Shaping a minibinder for a Clostridium DNA polymerase beta domain

A tyrosine on one helix of the target, the DNA polymerase beta domain protein region from Clostridium, offers a binder both an aromatic ring to lean on and a hydroxyl for hydrogen bonding. Beyond it, the site runs across beta strands to a patch of methionine and phenylalanine.

Target sequence: MKETIKKILSEVPSSTEIYVFGSVLRSLQPNDLDILVIYDSKVYPKANIYDACKRISEVLYEAFNLPIDLTVLSYSENDAMNFIKEVKARELKFFLQGKFFKDGLSEK

Starting minibinder, 73 residues: MSFEELEELLERLLREAEEKGDYTWKAYFEALDVLRELIAKLIENPSEEKKARISEKMKKIRKTFILKGKQNQ

That tyrosine is target Tyr50, and the binder lays its second helix against it. The third helix and the loop after it also meet the target. All structures and effects on binding described here are a computer model's presumably reasonable guesses, and none has been measured. Each trial alters the current lead, the best design so far, and is compared with it.

Trial 1 makes Tyr28→Phe in the second helix, where the tyrosine rests on target Leu70 and hydrogen bonds to its backbone. The variant ranks far worse, and it cannot be placed on the target with confidence. Phenylalanine keeps the ring but lacks the hydroxyl, which suggests that the starting design depends on that hydrogen bond.

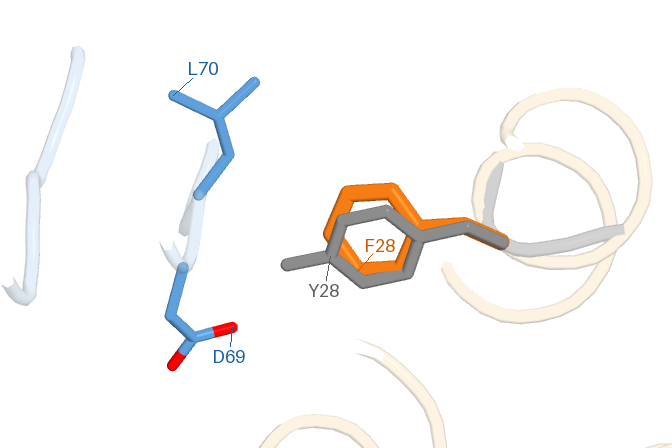
Tyr28→Phe beside target Asp69 and Leu70, with the old side chain gray, the new one orange and target residues blue. Dashes in these pictures mark polar contacts in a single prediction; the description keeps to bonds found in a majority of the models.

In trial 2, Asp33→Glu lengthens a second-helix side chain that forms a salt bridge with target Lys46 and a hydrogen bond with target Tyr50. Predicted affinity is lower, and the binding geometry becomes uncertain. Since the charge is unchanged, the extra methylene probably carries the carboxylate out of position.

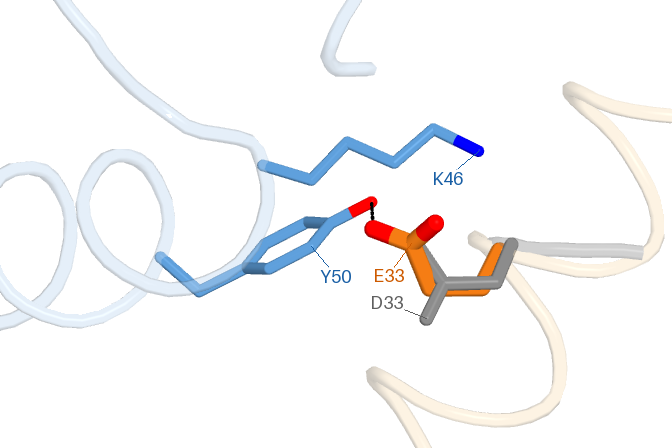
Asp33→Glu with target Lys46 and Tyr50.

Trial 3 moves to the third helix with Arg62→Phe, replacing a residue that lies against target Phe21 and Asp69. The result is a large predicted loss. No reliable complex emerges, but a rigid, uncharged ring is plausibly a poor substitute for a flexible cation beside acidic residues.

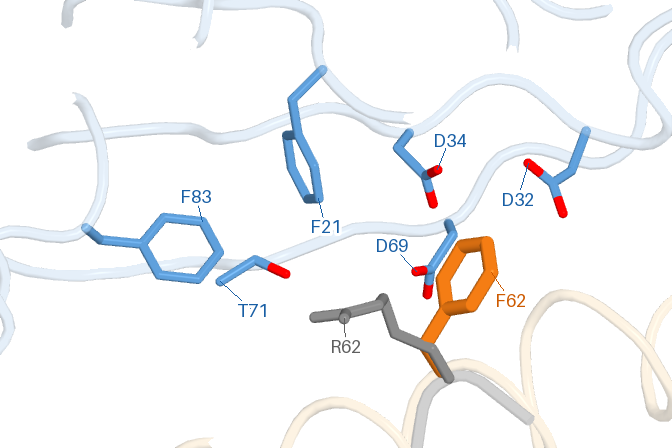
Arg62→Phe among target Phe21, Asp32, Asp34, Asp69, Thr71 and Phe83.

Leu42→Phe, in trial 4, alters a second-helix residue that only grazes target Ala80 and Met81. It is predicted to diminish binding sharply, leaving the binder's placement in doubt. So faint a contact explains little, though the ring may be too bulky here.

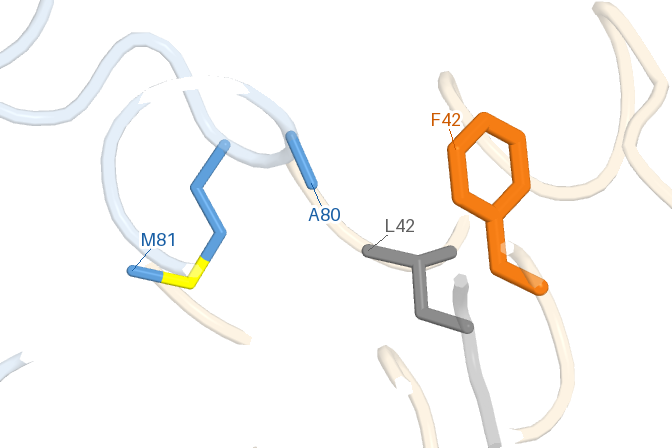
Leu42→Phe near target Ala80 and Met81.

Trial 5 tests Leu35→Gln at a second-helix position with no lasting target contact. This design ranks better and becomes the current lead. The glutamine brushes target Val72 and Leu73, and its amide may suit the polar backbone of that strand better than a hydrocarbon does.

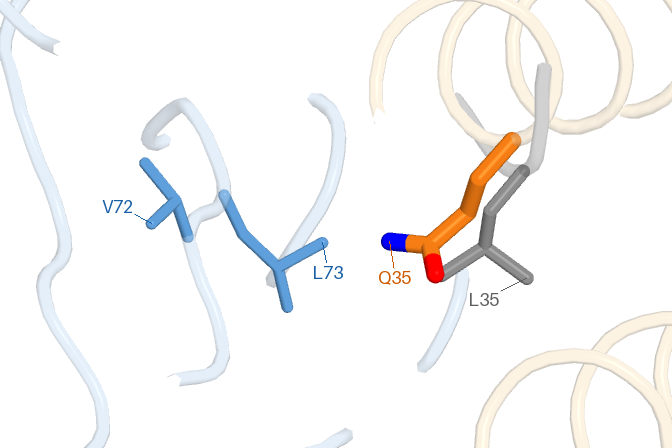
Leu35→Gln beside target Val72 and Leu73.

In trial 6, Leu32→Pro replaces a second-helix residue nestled against target Tyr50 and Val72. Predicted affinity is far lower, with no dependable arrangement of the two chains. Proline lacks the backbone NH that a helix uses for hydrogen bonding, so it likely distorts the helix while also giving up leucine's packing.

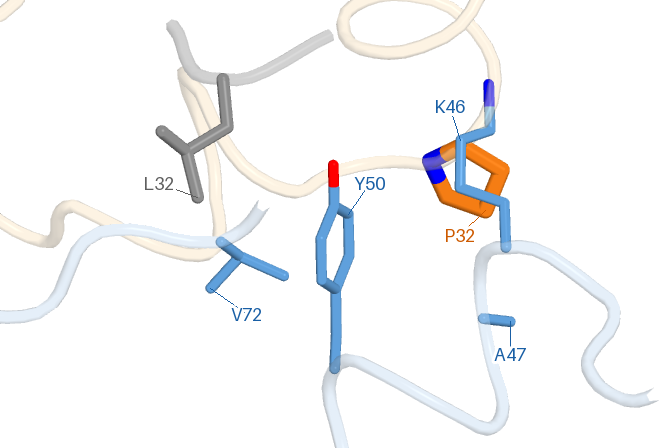
Leu32→Pro with target Lys46, Ala47, Tyr50 and Val72.

Trial 7 makes Lys68→Ser in the binder's closing loop, where the lysine has no consistent partner on the target. The variant ranks far lower and has no clear binding mode. The contacts do not explain this result.

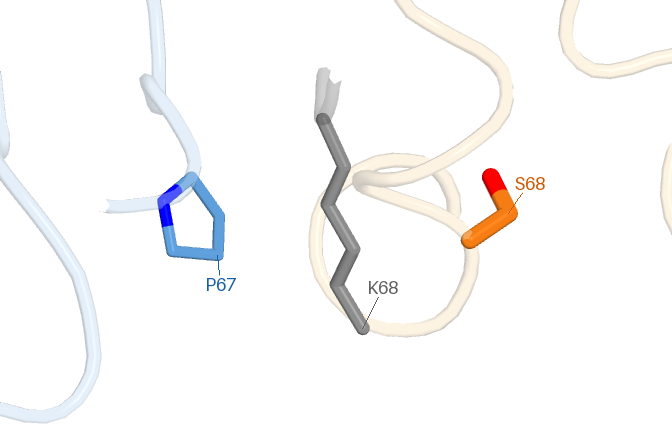
Lys68→Ser near target Pro67.

Ile39→Met, in trial 8, changes a second-helix residue that presses on target Glu77 and Met81. A large predicted loss follows, and the docking becomes unreliable. Both side chains are hydrophobic, so shape is the likely issue: compact, branched isoleucine may fill this space better than a longer, floppier chain.

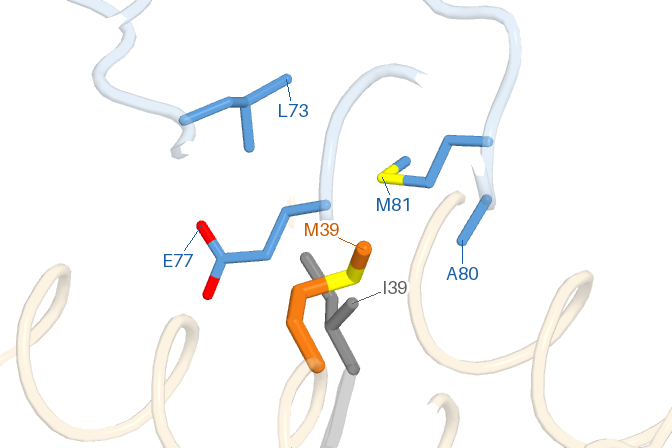
Ile39→Met among target Leu73, Glu77, Ala80 and Met81.

Trial 9 introduces Phe65→Tyr at the end of the third helix, where the phenylalanine just reaches target Asp69. The mutation is predicted to boost binding and is carried forward. The tyrosine makes no persistent target contact, and binder Arg36 stops packing against target Glu77, so the interface offers no explanation. A more polar ring might simply suit the binder's own surface.

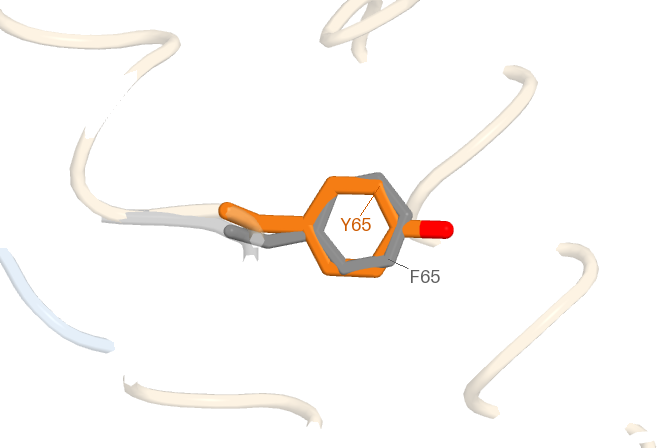
Phe65→Tyr, with no target residue close enough to be drawn.

In trial 10, Ile66→Ser changes a loop residue in light contact with target Pro67 and Asp69. There is a large predicted gain, and this variant takes over as the current lead. The serine hydrogen bonds to target Asp69. Elsewhere, binder Gln35 gains a hydrogen bond to the backbone of target Val72, while binder Arg62 and Lys63 form salt bridges with target Asp34 and Asp32, respectively. A small polar residue seems to let this whole region settle against the acidic surface.

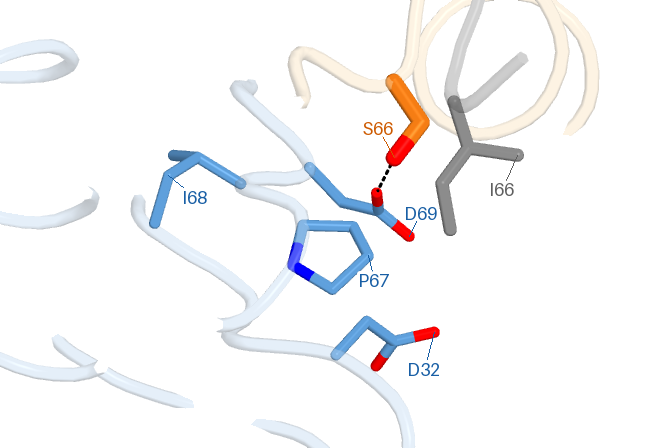
Ile66→Ser with target Asp32, Pro67, Ile68 and Asp69.

Trial 11 combines Asp33→Pro and Lys51→His. The aspartate pairs with target Lys46 and Tyr50, while the lysine, in the third helix, lies along target Met81 and hydrogen bonds to its backbone. The double mutant ranks far worse, without a trustworthy fit to the target. Proline may disturb the second helix, and histidine may lack lysine's reach, but their effects cannot be separated.

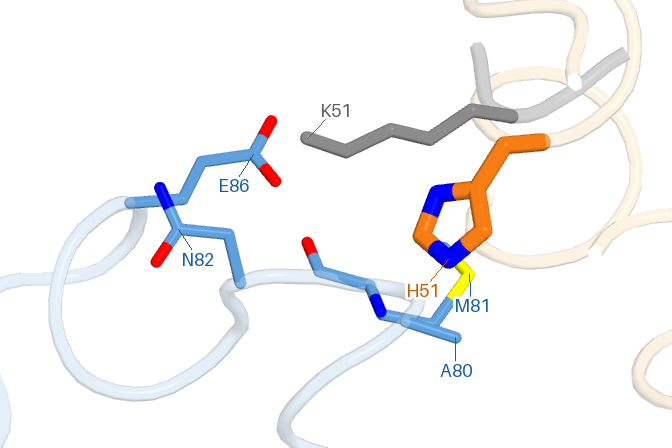
Lys51→His near target Ala80, Met81, Asn82 and Glu86.

Ile54→Phe, in trial 12, enlarges a third-helix residue that sits against target Met81. Predicted affinity is much lower. The phenylalanine finds no stable target contact and the binder shifts, so that its Phe29 no longer packs against target Lys54, nor its Leu32 against target Tyr50 and Val72. Extra bulk at one end of the interface apparently unseats the other.

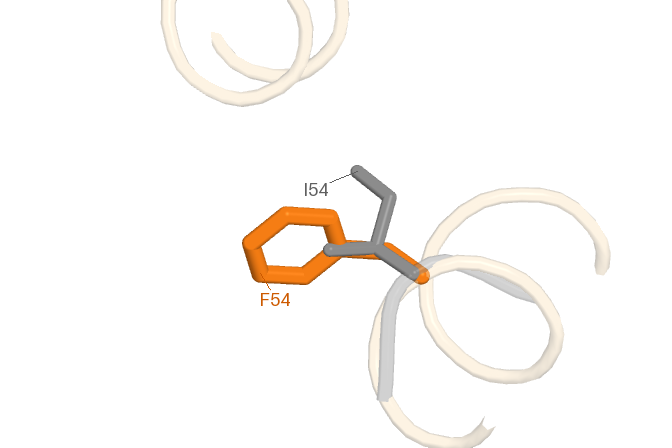
Ile54→Phe, with no target residue near enough to appear.

Trial 13 makes Ile43→Glu late in the second helix, where the isoleucine touches target Ala80. The ranking is about the same, and the current lead stays. Glutamate keeps that contact and adds a hydrogen bond to target Ser76, perhaps worth little at the rim, where water competes for it.

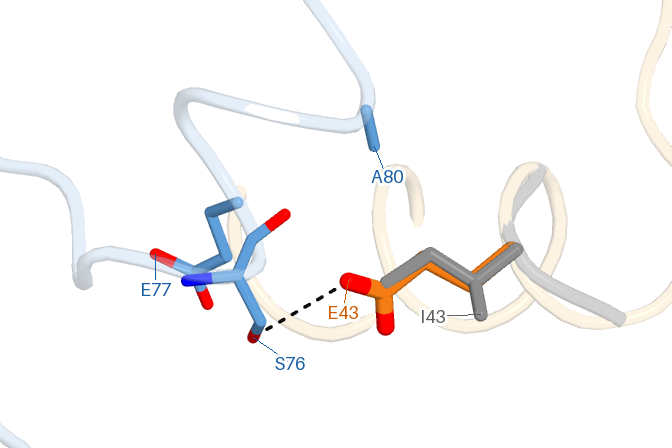
Ile43→Glu beside target Ser76, Glu77 and Ala80.

Trial 14 pairs Tyr28→Phe with Leu67→Tyr. Binder Tyr28 still rests on target Leu70 and bonds to its backbone, while Leu67, in the binder's loop, contacts target Ser57 and Ile68 and shares a backbone hydrogen bond with the latter. The pair ranks higher, and both mutations enter the current lead. Phe28 retains the packing without the hydrogen bond. Tyr67 keeps the leucine's contacts and extends to target Glu58 and Tyr61, and the backbone of binder Lys68 gains a hydrogen bond to that same Tyr61. Tyr28→Phe alone ranks far worse in the starting design, so firmer anchoring elsewhere may now make the hydroxyl dispensable. Neither mutation is tested alone in this background, so the credit belongs to the pair.

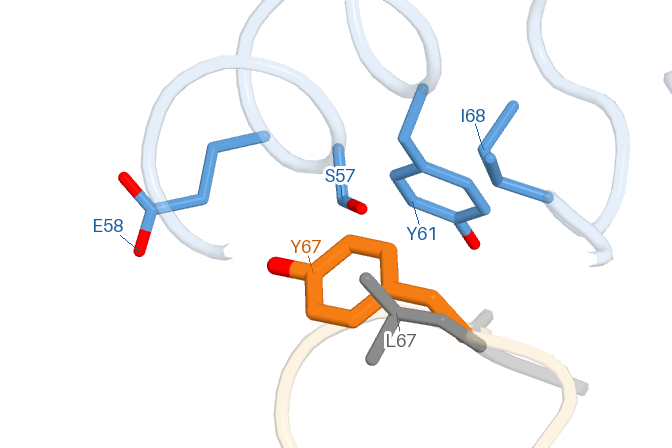
Leu67→Tyr with target Ser57, Glu58, Tyr61 and Ile68.

In trial 15, Gly69→Asp changes a binder loop residue that skims target Tyr61. Predicted affinity is essentially unchanged, and the glycine is retained. The aspartate has no regular target contact and presumably faces solvent.

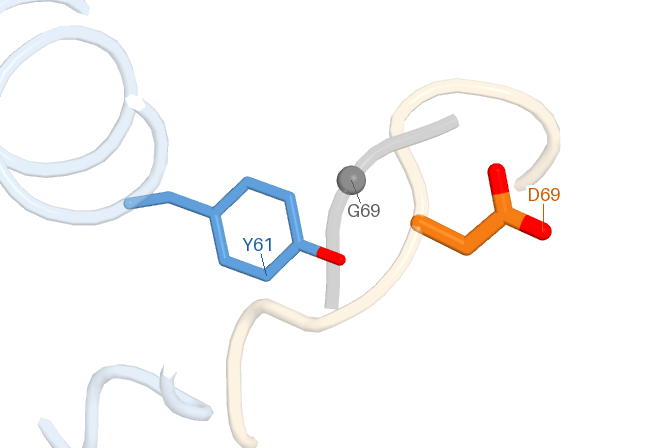
Gly69→Asp near target Tyr61.

Met58→Val, in trial 16, shortens a third-helix side chain lodged against target Leu73, Met81 and Phe83. The variant ranks about level with the current lead and is not adopted. Valine makes only glancing contact with target Thr71 and Phe83, suggesting that methionine's fuller packing contributes less than it appears to.

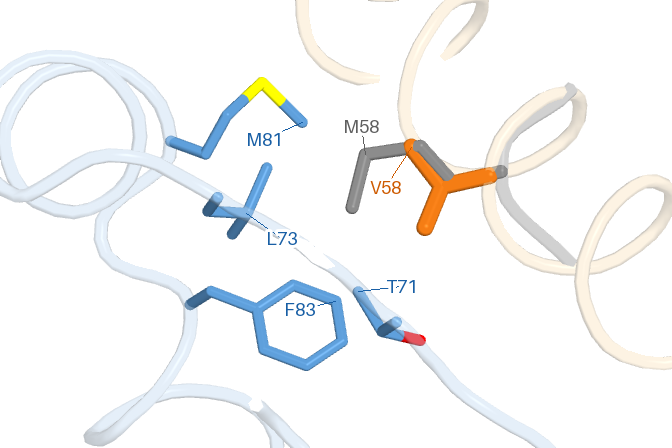
Met58→Val among target Thr71, Leu73, Met81 and Phe83.

Trial 17 tests Ile54→Asn, again replacing the isoleucine that meets target Met81. This is predicted to diminish binding greatly, and no convincing complex forms. Asparagine is similar in size but polar. Taken with the phenylalanine variant, this suggests that the position needs both hydrophobicity and moderate bulk.

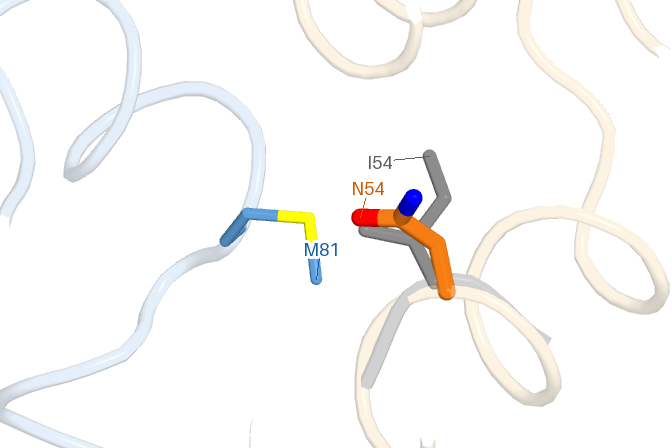
Ile54→Asn beside target Met81.

In trial 18, Ile43→Gln revisits the isoleucine next to target Ala80. Predicted binding hardly moves, so the current lead stands. Glutamine preserves the packing and hydrogen bonds to both the side chain and backbone of target Ser76. As with glutamate, new polar contacts at this edge seem to bring no net benefit.

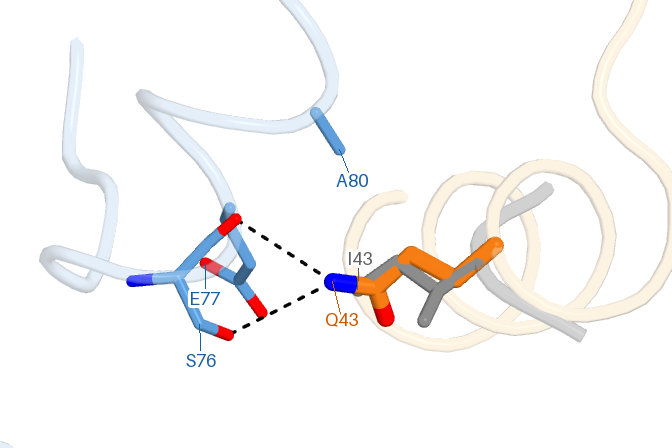
Ile43→Gln with target Ser76, Glu77 and Ala80.

The best design overall comes from trial 14. It carries Tyr28→Phe, Leu35→Gln, Phe65→Tyr, Ile66→Ser and Leu67→Tyr, ranks far better than the start, and has a confidently predicted interface.

Final sequence: MSFEELEELLERLLREAEEKGDYTWKAFFEALDVQRELIAKLIENPSEEKKARISEKMKKIRKTYSYKGKQNQ

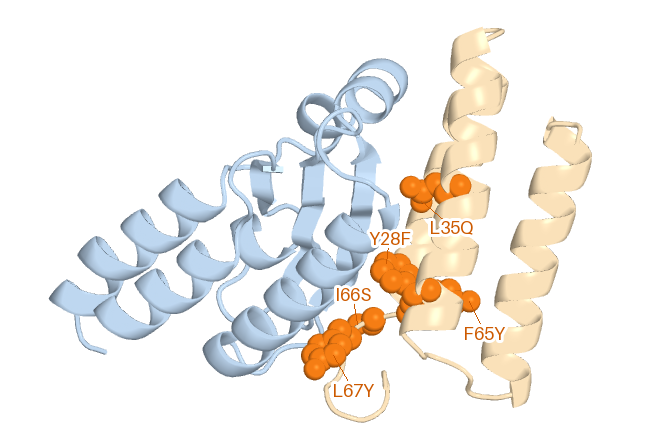
The whole final complex, with the target pale blue, the binder pale orange and side chains that differ from the start as orange spheres.

Against this target, the predictions favor a closely fitted hydrophobic face. Binder Trp25, Phe28, Phe29 and Leu32 cover the region of target Tyr50, Lys54, Leu70 and Val72, while isoleucines at binder positions 39 and 54 meet target Met81, alongside binder Lys51. They also favor polar groups of suitable reach: a short aspartate at 33 for target Lys46 and Tyr50, glutamine at 35 for the backbone of target Val72, and Arg62, Lys63 and a small Ser66 for the target's acidic Asp32, Asp34 and Asp69. Tyrosine at 67, tested together with Phe28, spreads toward target Tyr61. Binder Tyr65 and Lys68 are preferred for less clear reasons, and positions 43, 58 and 69 tolerate the substitutions tried.

The predictions argue against proline in the second helix, phenylalanine at 42, 54 or 62, longer side chains at 33 or 39, a polar residue at 54 and serine at 68. They also caution against removing the hydroxyl at 28 before the rest of the interface is well anchored.